Designing a minibinder against a bacterial NusB/RsmB/TIM44 domain

The target is a bacterial NusB/RsmB/TIM44 domain-containing protein, possibly represented here by a single domain. All structures and binding outcomes are computed estimates that await experimental confirmation.

Target sequence: MPETKAAVKDKKPSKNARKSAARLVAAQLVYEYFLTKTPLAELAADYQYNRVNTPIDEEGEDKMVPADIIMLKHILDTVAVQEKVLTDLVQGQRMNKNKEPELLLEAIMLCAAAELFTSADQGIDKPIIINDYLHVTRAFFDDNEVHFVNGTLDSIAKLLS

Starting binder, 89 residues: MDEKFVKALRNFFLFAKELKKLRREEDEEYIIGNGAMLLAYTAERLGEDPEEVIEAAKKLAEESDDELVKKGFKILESFLKRIERRKRR

The binder lays helix 2 across the target, with Leu38 against target Gln28, Tyr31 and Glu32, and Arg45 among acidic side chains. Helix 1 reaches target Ala139 and Phe140, while helix 4 meets the target loop from Thr54 to Glu58. Each design edits the reference, meaning the best binder so far, initially this one.

1. The edit p.Arg24Glu reverses the charge of a binder loop residue that only grazes target His135. The design is inferior by the score and is set aside. Its placement on the target is uncertain, and so marginal an original contact does not explain the loss.

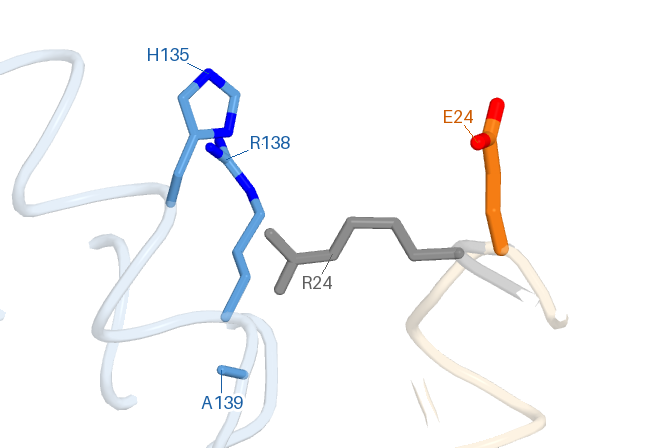
The p.Arg24Glu site, with the old side chain gray, the new one orange, and target His135, Arg138 and Ala139 blue. In every panel, a dashed line is a polar contact in that particular model; the discussion ignores those that don't recur across predictions.

2. The edits p.Ile31Met and p.Arg82Ser come together. Ile31 in helix 2 rests on target Ala139 and Phe140; Arg82 in helix 4 hydrogen-bonds to the backbone of target Pro55 and Ile56 and touches Glu58. By the score, the pair is inferior and is dropped. No reliable binding geometry emerges. Serine may be too short to reach the loop, but either edit could be responsible.

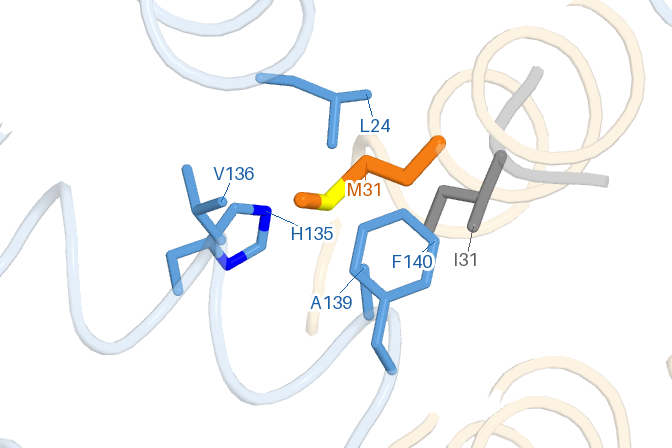
The p.Ile31Met site with target Leu24, Ala139 and Phe140.

3. In helix 2, p.Tyr41Arg replaces a ring lying against target Arg51. The reference stays, as this design is inferior by the score. The new contacts are uncertain, though repulsion between the two arginines is a plausible cause.

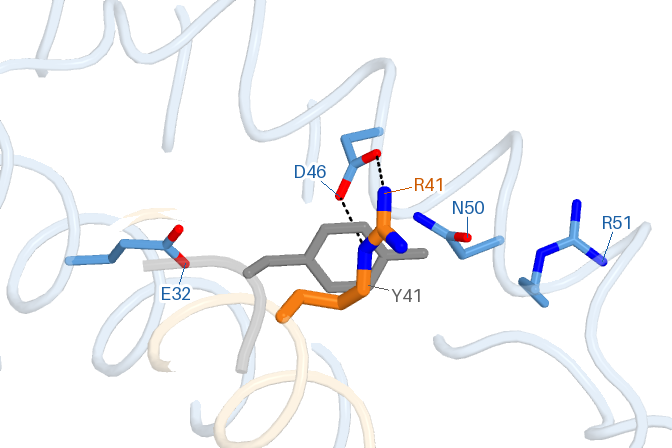
The p.Tyr41Arg site with target Glu32, Asp46 and Arg51.

4. The edit p.Leu46Phe enlarges a helix 2 side chain that touches target Thr36. The result is far inferior by the score and is discarded. The complex cannot be modelled with confidence; the rigid ring may fit this spot less well than leucine.

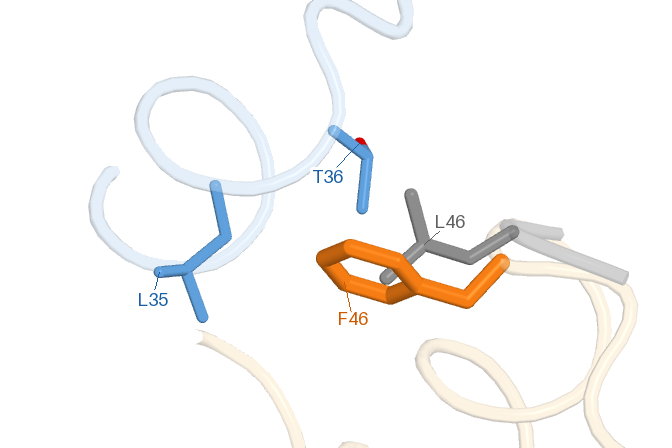
The p.Leu46Phe site with target Leu35 and Thr36.

5. Helix 2 receives p.Asn34Ser and p.Leu38Gln. Asn34 contacts target Met64, and Leu38 lies against target Gln28, Tyr31 and Glu32. The design is superior by the score and becomes the reference. Ser34 hydrogen-bonds to target Gln28, while Gln38 rests against that residue and hydrogen-bonds to its backbone and to target Glu32. Supplying partners for these polar groups probably helps, although the two contributions cannot be separated.

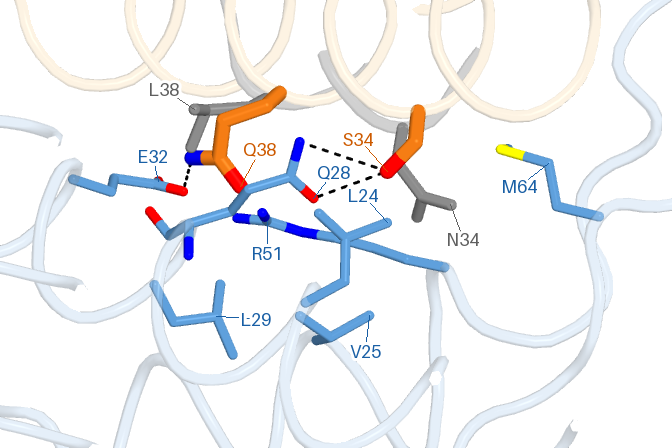
The p.Asn34Ser and p.Leu38Gln sites with target Gln28, Glu32 and Met64.

6. Early in helix 2, p.Glu29Arg accompanies p.Tyr30Glu. Glu29 only brushes target Ile56, whereas Tyr30 covers target Leu24, Met64 and Val65. The pair proves superior by the score, and both edits are carried forward. Arg29 lies against target Ile56 and Asp62 and forms salt bridges with Asp57 and Asp62. Glu30 still touches Met64 and Val65 and hydrogen-bonds to the latter's backbone, while binder Gln38 loses its backbone bond to target Gln28. Better charge matching with the acidic loop is a likely contributor.

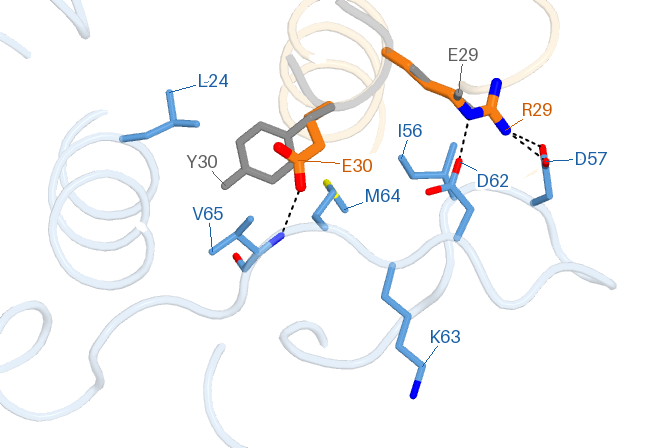
The p.Glu29Arg and p.Tyr30Glu sites with target Asp57, Asp62, Met64 and Val65.

7. The edits p.Glu30Val and p.Gln38Trp replace, respectively, the glutamate at target Met64 and Val65 and the glutamine against target Gln28. By the score this design is far inferior, so neither is kept. Val30 retains only the Met64 contact. Trp38 touches target Gln28, Tyr31 and Leu35 and hydrogen-bonds to the Gln28 backbone. Losing the bond to Val65, or putting a bulky ring in a polar site, may outweigh the added contact.

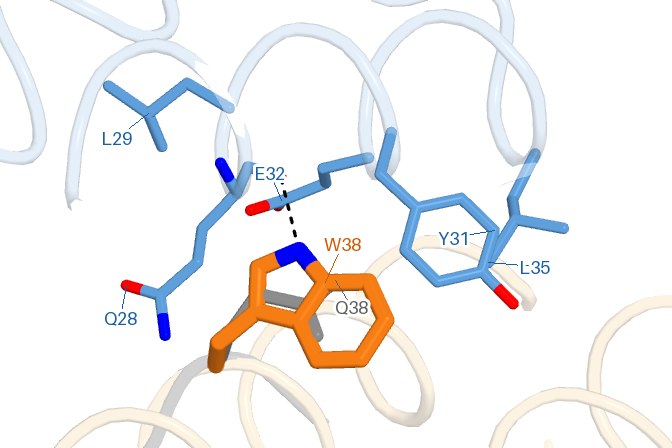
The p.Gln38Trp site with target Gln28, Tyr31 and Leu35.

8. Here p.Arg29Glu is paired with p.Tyr41His. Arg29 bridges to target Asp57 and Asp62, and Tyr41 leans on target Arg51. The combination is far inferior by the score and is dropped. His41 still meets Arg51, and binder Gln38 regains its bond to the target backbone, but Glu29 puts negative charge beside Asp62. Exchanging attraction for repulsion probably hurts, though histidine may share the blame.

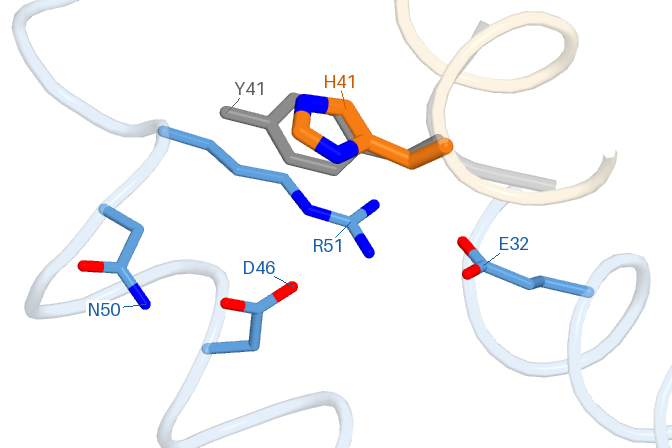
The p.Tyr41His site with target Glu32, Asp46 and Arg51.

9. The next design combines p.Lys4Trp and p.Leu46Ile. Lys4 in helix 1 scarcely reaches target Leu35 and Leu103, while Leu46 sits on target Thr36. Far inferior by the score, it leaves the reference unchanged. Without a dependable model of the complex, the loss has no clear structural explanation.

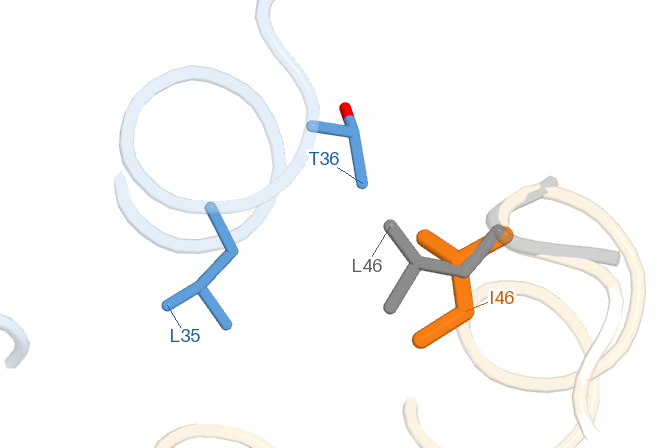
The p.Leu46Ile site with target Leu35 and Thr36.

10. With p.Tyr41Arg and p.Arg82Ile, the binder changes its ring against target Arg51 and its hydrogen-bond donor to target Pro55 and Ile56. The design is far inferior by the score and is not retained. Its binding geometry is unresolved. The arginine edit is already unfavorable alone in design 3, and isoleucine's inability to form side-chain hydrogen bonds may add to the cost.

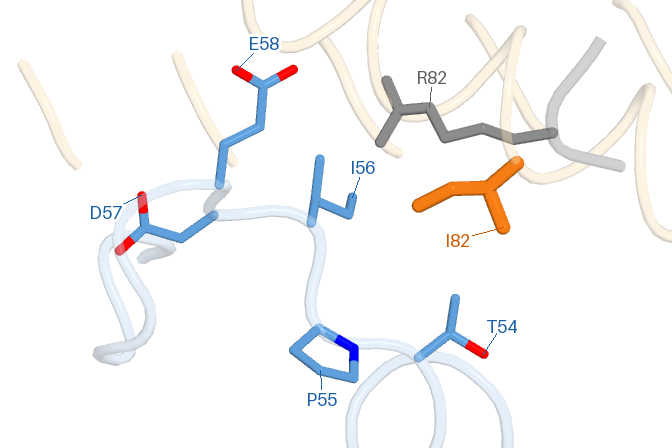
The p.Arg82Ile site with target Pro55, Ile56 and Glu58.

11. The edit p.Arg45Gln neutralizes a helix 2 residue that forms salt bridges with target Glu32, Glu42 and Asp46, touches Thr36, Thr38 and Leu43, and lies near Arg51. By the score, the design is about equal to the reference, which stays. Gln45 touches both threonines and hydrogen-bonds to Thr38, and binder Thr42 gains contact with Thr36. These gains, with relief of repulsion from Arg51, may offset the lost salt bridges.

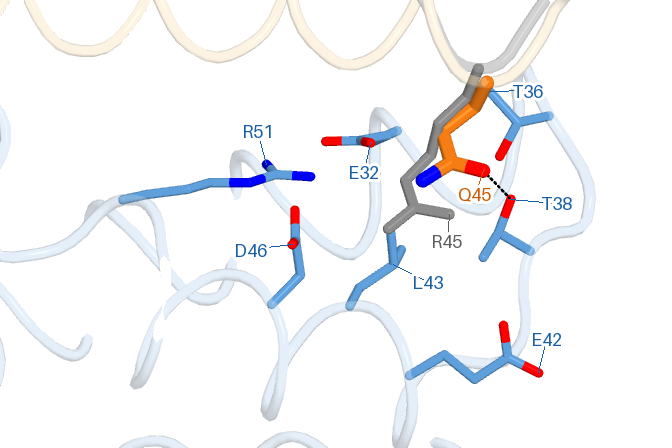
The p.Arg45Gln site with target Glu32, Thr38, Glu42, Asp46 and Arg51.

12. On its own, p.Leu46Trp replaces the leucine against target Thr36. This design is far inferior by the score and is discarded. No trustworthy placement results, but the parallel with phenylalanine suggests that large rings suit this position poorly.

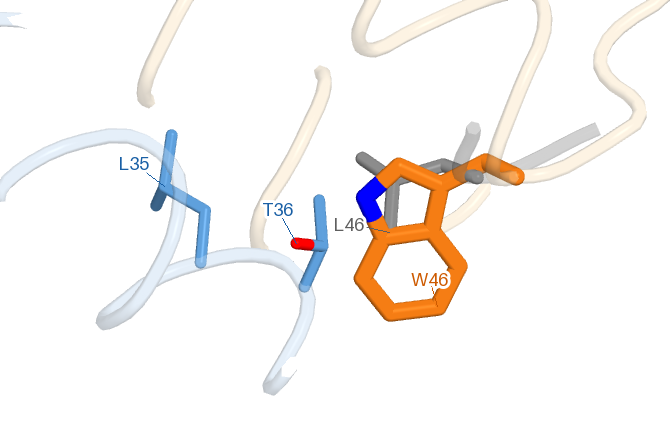
The p.Leu46Trp site with target Leu35 and Thr36.

13. The edits p.Leu46Phe and p.Arg82Lys alter the contact with target Thr36 and the backbone bonds to target Pro55 and Ile56. The outcome is inferior by the score, and the reference stands. Phe46 touches target Leu35 and Thr36, so a ring can be accommodated, while Lys82 bonds only to Pro55. Despite some new contacts elsewhere, binder Ser34 loses its bond to target Gln28, and binder Arg85 its salt bridge to target Glu58. These polar losses may explain the decline.

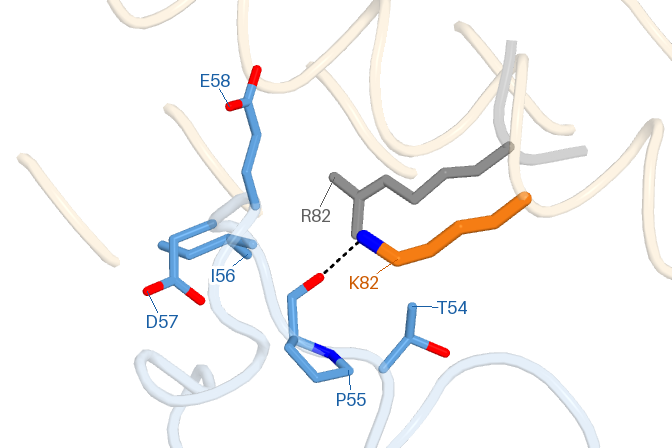
The p.Arg82Lys site with target Pro55, Ile56 and Glu58.

14. In helix 1, p.Phe15Ala shortens a side chain resting on target Ala139 and Phe140. Superior by the score, this design becomes the reference. Ala15 still touches Phe140, binder Arg29 gains a hydrogen bond to the backbone of target Lys63, and binder Met37 reaches target Thr54. Removing the ring may let the binder settle more favorably.

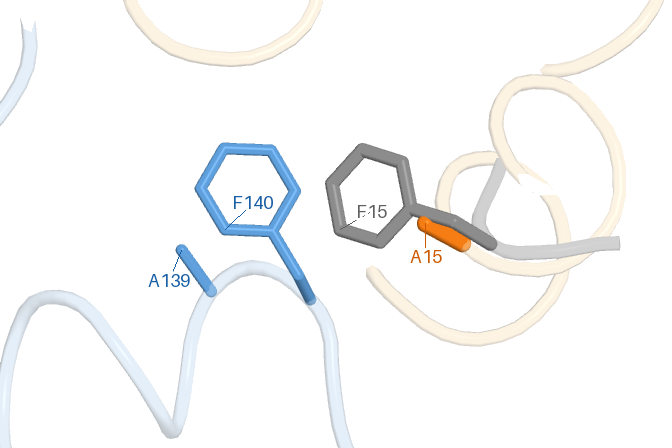
The p.Phe15Ala site with target Ala139 and Phe140.

15. Helix 2 receives p.Gly35Leu and p.Met37Asn. Gly35 makes only glancing contact with target Gln28, while Met37 lies among target Arg51, Thr54 and Met64. The pair is far inferior by the score and is dropped. Leu35 meets target Leu24, Gln28 and Phe140; Asn37 keeps Met64 and bonds to the Arg51 backbone. Although other contacts also appear, binder Arg29 and Glu30 lose their bonds to the target backbone, and binder Ile31 leaves target Ala139. Added bulk or the loss of methionine packing may shift the helix.

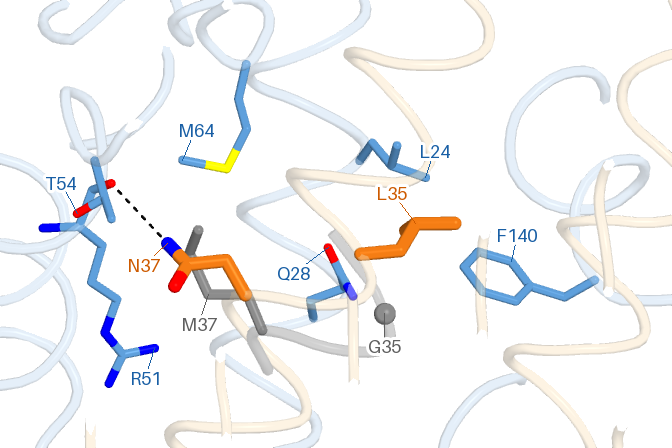
The p.Gly35Leu and p.Met37Asn sites with target Leu24, Gln28, Arg51 and Met64.

The best binder is design 14, far superior to the start by the score and with a confidently predicted interface. It carries p.Phe15Ala, p.Glu29Arg, p.Tyr30Glu, p.Asn34Ser and p.Leu38Gln.

Final sequence: MDEKFVKALRNFFLAAKELKKLRREEDEREIIGSGAMQLAYTAERLGEDPEEVIEAAKKLAEESDDELVKKGFKILESFLKRIERRKRR

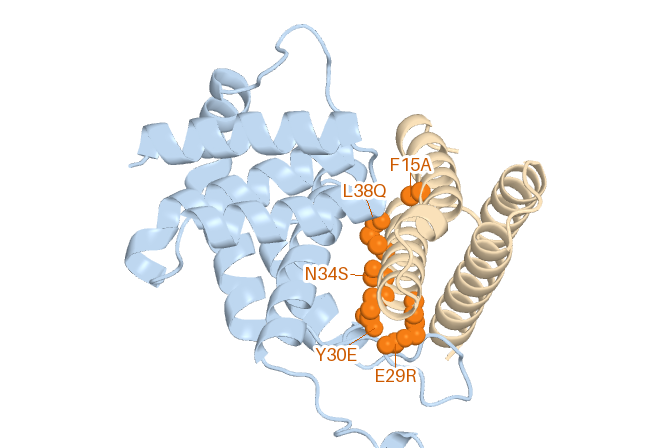
The final complex, with the target pale blue, the binder pale orange, and side chains that differ from the start as orange spheres.

The predictions favor an interface centered on binder helix 2. They prefer positive Arg29 with Glu30 along the target loop from Asp62 to Val65, and small, polar Ser34 with Gln38 at target Gln28, each supported as a pair. Binder Ile31, Met37, Tyr41 and Leu46 supply packing, and alanine is preferred to phenylalanine at position 15. In helix 4, Arg82 and Arg85 hold the target loop from Pro55 to Glu58. Position 45 accepts arginine or glutamine.

Single edits argue against large rings at binder position 46, arginine at 41 and glutamate at 24. Paired edits caution, less directly, against negative charge at 29, bulk at 35 or 38, and replacing Arg82. Extra contact does not reliably improve predicted binding when existing hydrogen bonds to the target's loops are lost.